User: What is the target, and where does the binder sit on it?

Advisor: The target is a DUF4440 domain-containing protein, possibly just one domain of it. The site centres on a stretch of strand and the helix that follows, bordered by loops carrying acidic side chains. The binder is a nanobody. All structures and binding outcomes here come from computer prediction, with nothing measured in an experiment.

User: Here are the sequences, numbered sequentially rather than by an antibody scheme.

Target: MTDSRDRAALIEHDRRFFDALVAGDAARLGELLADDFLLVGVEDGSVVPRSALLDAVAAGAVTFPAIESFPEEAVVRRIGDVGIVVGRTGMNFVNSDGTGFVAGSRYTHVFAKDSATGWRLVSAQGTRITSADR

Starting nanobody: QVQLQESGGGLVQPGGSLRLSCAASGRTGSNYAASWFRQAPGKEREFVAVALAPSGMTFYADSVQGRFTVSRDDAKNTVYLQMNSLKPEDTAVYYCAIDDLDYPSDDYQYWGQGTQVTVSS

The two are predicted to dock like this:
Amino acid sequence: MTDSRDRAALIEHDRRFFDALVAGDAARLGELLADDFLLVGVEDGSVVPRSALLDAVAAGAVTFPAIESFPEEAVVRRIGDVGIVVGRTGMNFVNSDGTGFVAGSRYTHVFAKDSATGWRLVSAQGTRITSADR
Amino acid sequence: QVQLQESGGGLVQPGGSLRLSCAASGRTGSNYAASWFRQAPGKEREFVAVALAPSGMTFYADSVQGRFTVSRDDAKNTVYLQMNSLKPEDTAVYYCAIDDLDYPSDDYQYWGQGTQVTVSS
């Protein structure tokens, strides 16, 4: 059963996840991820486990310069102790010649709630959104 | 059970190359992360590189980007680290580790014993 408190909590956990990625803060990111967390990469479908993501972020091997999210658009569901957020991210780029483009994704984030630890992100997957308009 | 054994370490001059191997004596699943770490004397163990299976995607620590290449030979159940343009600061014991995604965990389940790499003139 999804109510306004569940929506707010899940959206807040999404925000913390994006903020930790942008900050490159592997410790904070680790607090947000379930032990068995998996990320499916939007570019090639790679399955990235918690271990590899945290190591790569801590080492600077992968960075996220900016992540724009749109929580007012998000579809939020709770089924027992599972929370599901379907949302959108965007990244704005400006080329050296003054032209720009938008890159974004539609994502599904699956959270599990534990009475001891609260919400933790278990699975993240995105589908790339290709803009038809300029 | 998977046991990992690193090999290929040794003494090399600055600018030289070495290729490390990590042979797995058991069977991993199809989905895994295979990482290399290193630990210099008096320092904490640090991440070097990871290869993801089956996609082949890789990530490298900034300190080795462009000089080291991680790869896999699934037929031989072996992961490699090609180290080029070696520097004295690359001197360390190198460890391989595998996170087998068929067995969810918050860290790598299998670790090798390490192989010494020494870069000195």

How do they meet?

Advisor: The binder's CDR2 lies against target S46 and V48 in the strand and reaches A56 in the helix. CDR3 covers target L38, V47, P49 and S51 and extends to the loop at D35 and D36. Binder framework residues F37 and F47 rest on the helix around target D55. This design is the running best to begin with.

User: What does L52→Y in CDR2 do?

Advisor: It is predicted to weaken binding sharply. Binder L52 packs against target V48, a pairing of aliphatic side chains, and the tyrosine mutant has no reliable pose. A bulky ring with a polar tip may not fit where leucine does.

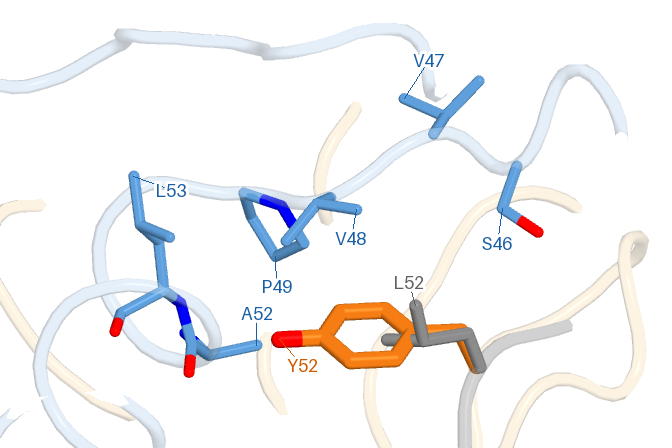
L52→Y laid onto the earlier pose near target V48 and P49, with the old side chain gray, the new one orange and target residues blue. In every panel, a dashed line is a polar contact in that particular model; the description keeps to bonds found in a majority of the models.

User: And D99→G in CDR3?

Advisor: This mutation is expected to hurt a great deal. Binder D99 touches target P49 and hydrogen-bonds to S51, and without it the model cannot place the binder with confidence. Glycine has no side chain to make that bond, and it may also loosen the loop.

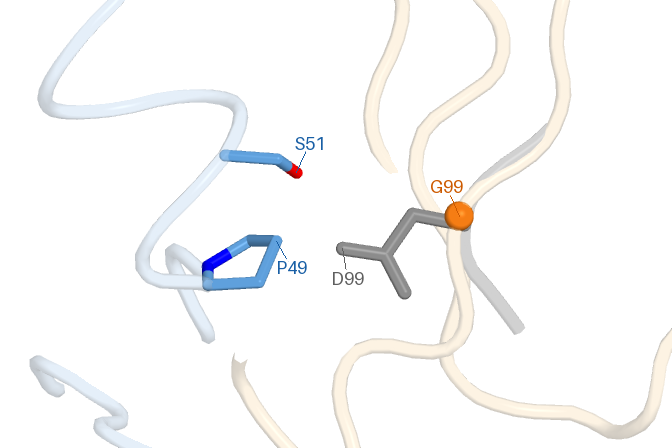
D99→G superimposed on the earlier pose, beside target P49 and S51.

User: How does L52→F fare?

Advisor: The complex is predicted to be strongly destabilized. Leucine's contact with target V48 gives way to an uncertain pose. Phenylalanine lacks tyrosine's hydroxyl yet also does badly, which points to the ring's size or shape as the problem.

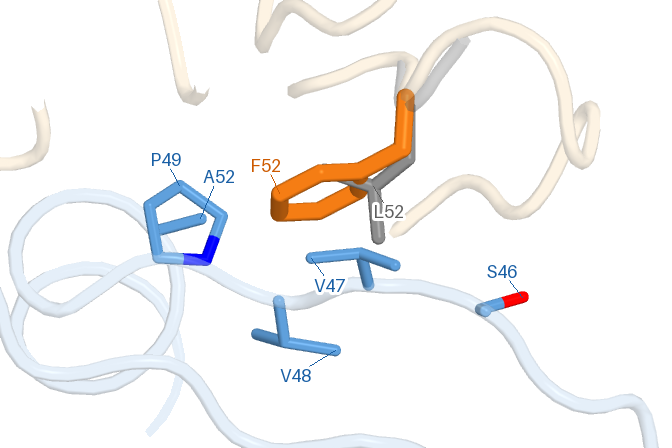
L52→F laid onto the earlier pose, with target S46 through P49 and A52.

User: What about S105→N in CDR3?

Advisor: It is expected to hurt. Binder S105 only grazes target D35 and D36, yet the asparagine mutant has no dependable pose. Such light contacts don't explain the loss.

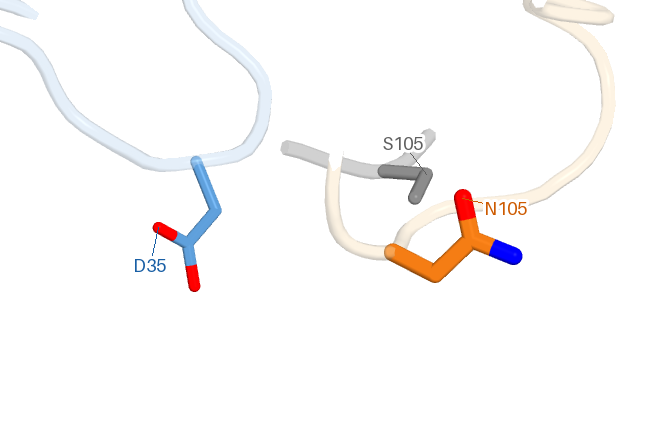
S105→N shown next to target D35.

User: What happens with L52→V?

Advisor: Valine is predicted to weaken binding, though less severely than the aromatic residues. Again no convincing pose emerges. Valine is shorter and branches close to the backbone, so it may fall short of target V48. The position seems to need leucine's particular shape as well as its hydrophobicity.

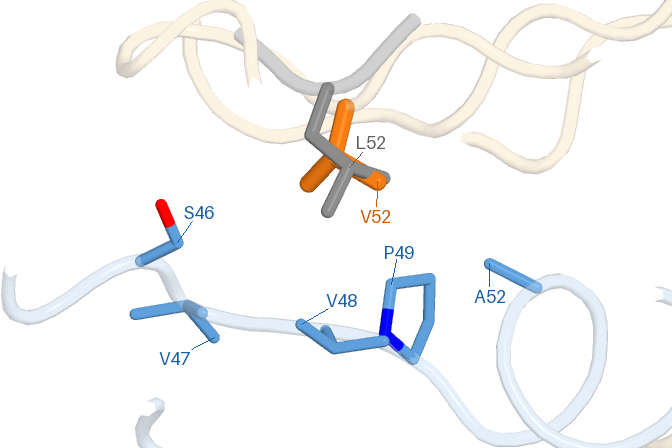
L52→V alongside target S46 through P49 and A52.

User: And D106→W in CDR3?

Advisor: That is predicted to strengthen binding, and the mutant becomes the running best. Binder D106 makes a backbone hydrogen bond to target R50, but it also sits against target D35, putting like charges together. Tryptophan packs on D35 with a broad, neutral ring.

The R50 bond disappears, as do the contacts of binder F59 with target V62 and binder P104 with target D36. Relief of repulsion, perhaps aided by the ring's packing, plausibly outweighs those losses.

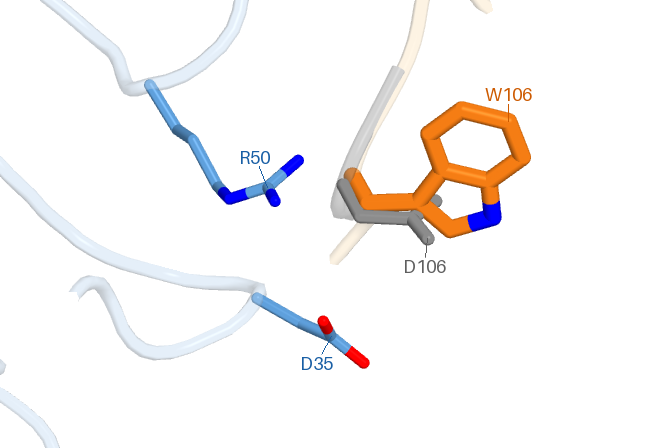
D106→W with target D35 and R50.

User: With W106 in place, what does L52→F do?

Advisor: It is again expected to hurt badly. Binder L52 still rests on target V48 in the running best, and the mutant cannot be placed reliably. The change in CDR3 apparently makes a ring no more welcome here.

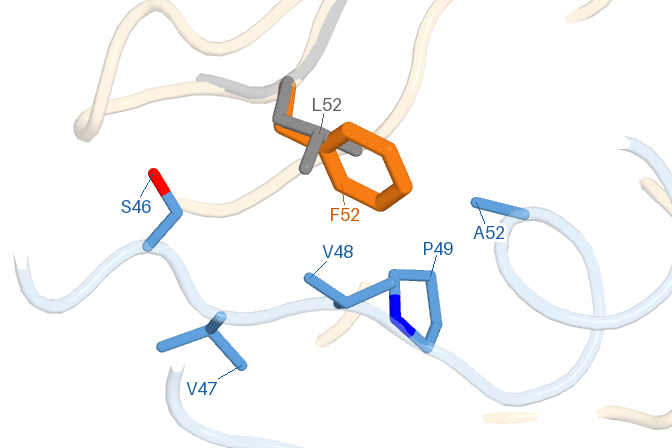
L52→F overlaid on the earlier pose, near target V47, V48 and P49.

User: How about L101→Y in CDR3?

Advisor: Predicted binding is essentially unchanged, so the running best keeps leucine. In that design, binder L101 packs on target V47 and P49. Tyrosine keeps these contacts, reaches L38 and hydrogen-bonds to the V47 backbone. A ring fits, then, but the cost of pulling its hydroxyl out of water may cancel the gain.

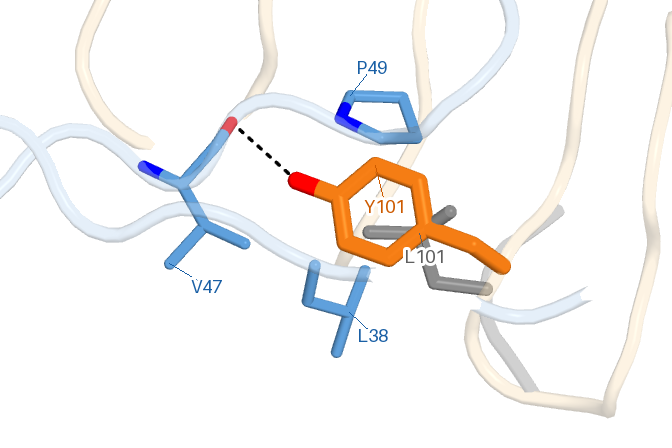
L101→Y against target L38, V47 and P49.

User: What does Y108→K in CDR3 do?

Advisor: It is predicted to destabilize the complex. Binder Y108 packs on target S51 and hydrogen-bonds to target D55. Lysine could in principle pair with that aspartate, but it makes no lasting contact and the pose shifts.

Binder L52 now meets target S46, binder A53 forms a backbone hydrogen bond with target V47, and binder S55 bonds to target D44 while losing its packing on S46. Binder F59 leaves target A56, and binder W106 leaves target D35. The tyrosine probably helps hold the nanobody's orientation.

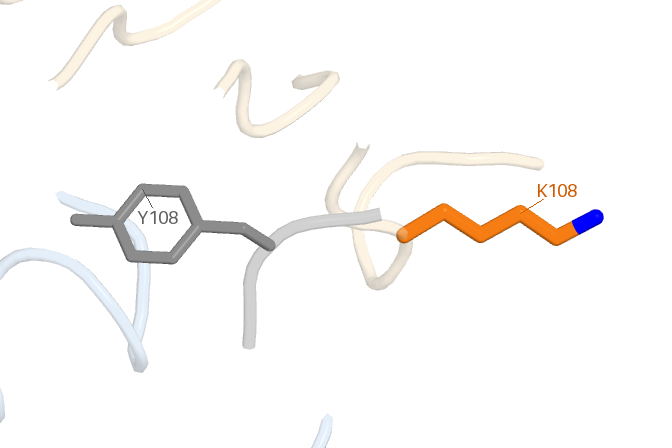
Y108→K with the old binder laid onto the new pose and no target residue close enough to draw.

User: And F59→Q in CDR2?

Advisor: A large weakening of binding is predicted. Binder F59 lies against target A56 in the helix, whereas the glutamine mutant finds no trustworthy pose. A flexible, polar amide is probably a poor substitute for a flat ring covering alanine's methyl group.

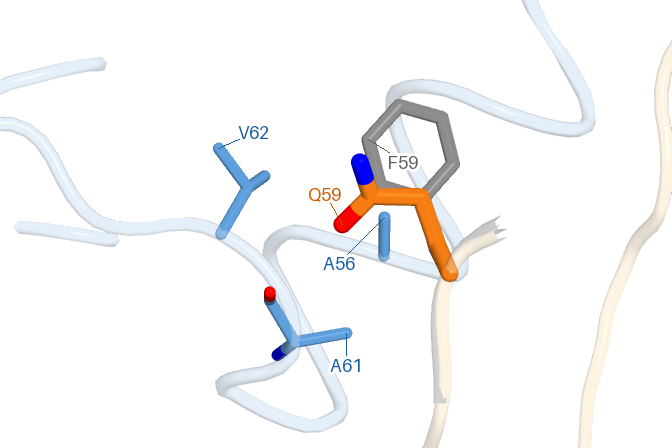
F59→Q laid onto the earlier pose, near target A56, A61 and V62.

User: How does L52→Y do in the design carrying W106?

Advisor: Here too it is expected to hurt greatly. With leucine's packing on target V48 gone, the binder's placement is uncertain. Both aromatic residues do poorly with or without W106, consistent with a tight space.

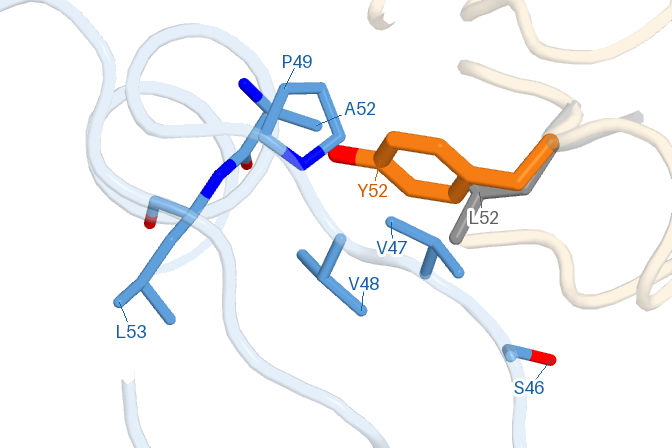
L52→Y superimposed on the earlier pose, with target S46 through P49, A52 and L53.

User: What about M57→K in CDR2?

Advisor: This one is expected to help, and it joins W106 in the running best. Binder M57 merely brushes target D44 and S46. Lysine forms a salt bridge with D44 and packs on S46, although binder S55 loses its hydrogen bond to S46. A long side chain with a positive tip suits this acidic loop, which likely accounts for the gain.

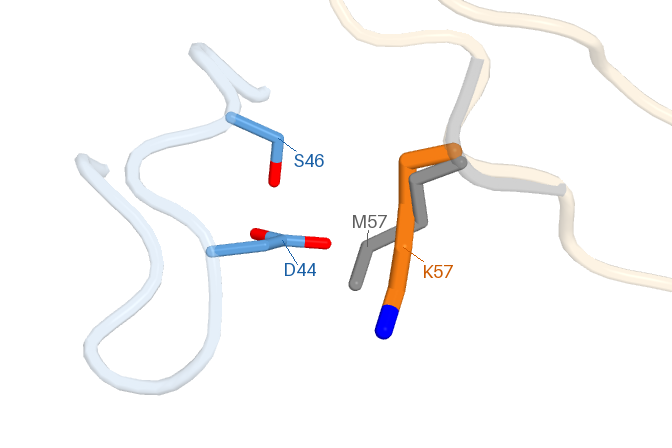
M57→K beside target D44 and S46.

User: What does K57→N do from there?

Advisor: It is predicted to destabilize the complex severely. Binder K57 bridges to target D44 and lies on S46, while the asparagine mutant has no well-defined pose. Asparagine is shorter and neutral, so polarity alone seems insufficient; charge and reach probably both matter.

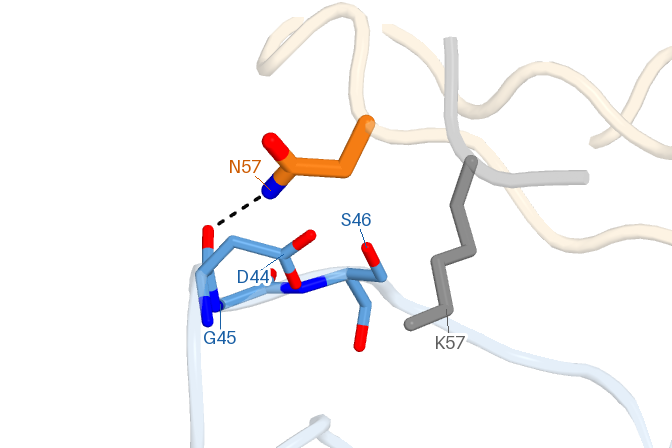
K57→N with target D44, G45 and S46.

User: And D99→Y?

Advisor: Tyrosine is predicted to weaken binding greatly. It packs on target P49 but gives up the aspartate's hydrogen bond to S51. Binder K57 also loses its salt bridge to target D44, and binder Y108 its hydrogen bond to target D55. Binder S55 regains its bond to target S46, and binder P104 its contact with target D36, but these apparently cannot compensate. The ring may be disturbing the fit well beyond its own position.

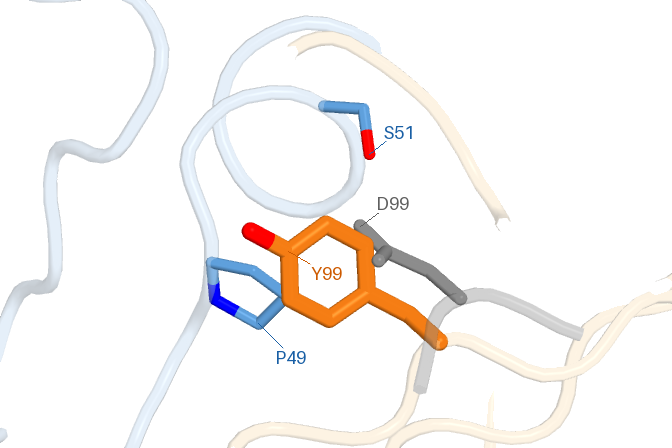
D99→Y next to target P49 and S51.

User: How does D99→T turn out?

Advisor: It is expected to hurt considerably. Binder D99 hydrogen-bonds to target S51, and with threonine the model settles on no clear pose. Threonine can form hydrogen bonds, but it lacks aspartate's charge and geometry. Taken with glycine and tyrosine, this suggests a specific need for the carboxylate, which suits a serine near the start of a helix.

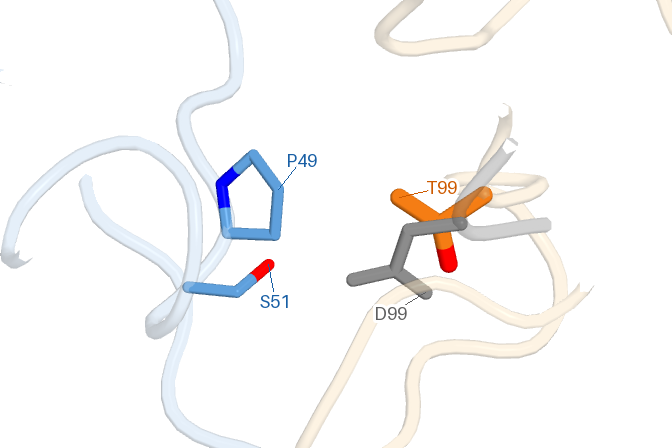
D99→T near target P49 and S51.

User: What does L101→F do?

Advisor: It is predicted to stabilize the complex, making this mutant the running best. In the design carrying K57 and W106, binder L101 touches target L38, V47 and P49, and phenylalanine packs on the same residues. The ring may fill this nonpolar patch more completely, without the hydroxyl that tyrosine has to accommodate. That comparison is tentative, because the tyrosine mutant lacks K57.

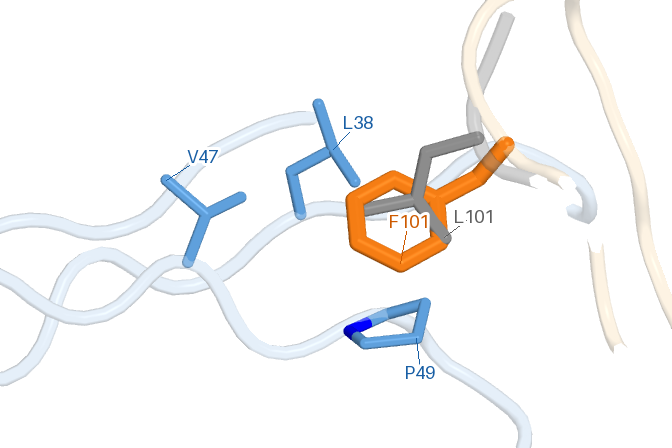
L101→F against target L38, V47 and P49.

User: Which design is best overall?

Advisor: The one carrying M57→K, L101→F and D106→W. It is predicted to bind far more strongly than the starting nanobody, with a confidently modelled interface.

Final nanobody: QVQLQESGGGLVQPGGSLRLSCAASGRTGSNYAASWFRQAPGKEREFVAVALAPSGKTFYADSVQGRFTVSRDDAKNTVYLQMNSLKPEDTAVYYCAIDDFDYPSWDYQYWGQGTQVTVSS

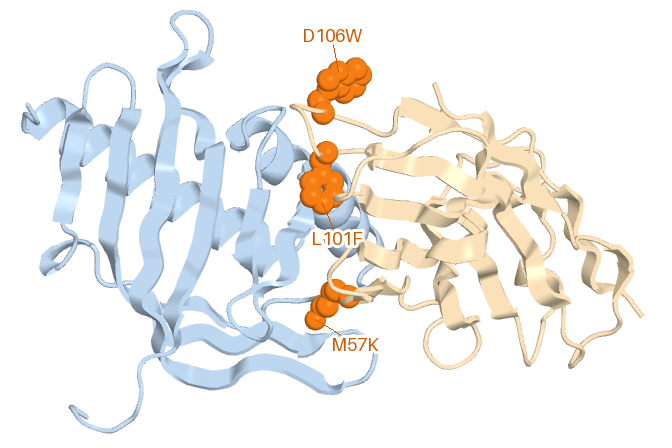
The whole final complex, with the target pale blue, the binder pale orange and the side chains that differ from the start as orange spheres.

User: So what does this target want from a binder?

Advisor: The predictions favor well-fitted nonpolar side chains in the middle of the site. That means leucine at binder 52 against target V48, phenylalanine at binder 59 over target V48 and A56, and phenylalanine at binder 101 on target L38, V47 and P49.

On the helix, they favor aspartate at binder 99 bonding to target S51, and tyrosine at binder 108 bonding to target D55. At the acidic edges, they favor lysine at binder 57, which pairs with target E43 and D44 in the final model, and neutral tryptophan at binder 106 against target D35.

The framework also makes modelled contacts, though no mutation tests them. Binder F37 and F47 rest on the helix, binder D62 makes a backbone bond with target A59, and binder Y60 and Q65 bond to target S96.

In the binder, the predictions argue against rings or valine at 52, glutamine at 59, asparagine at 57 or 105, lysine at 108, and glycine, threonine or tyrosine at 99. They also disfavor a negative charge facing target D35.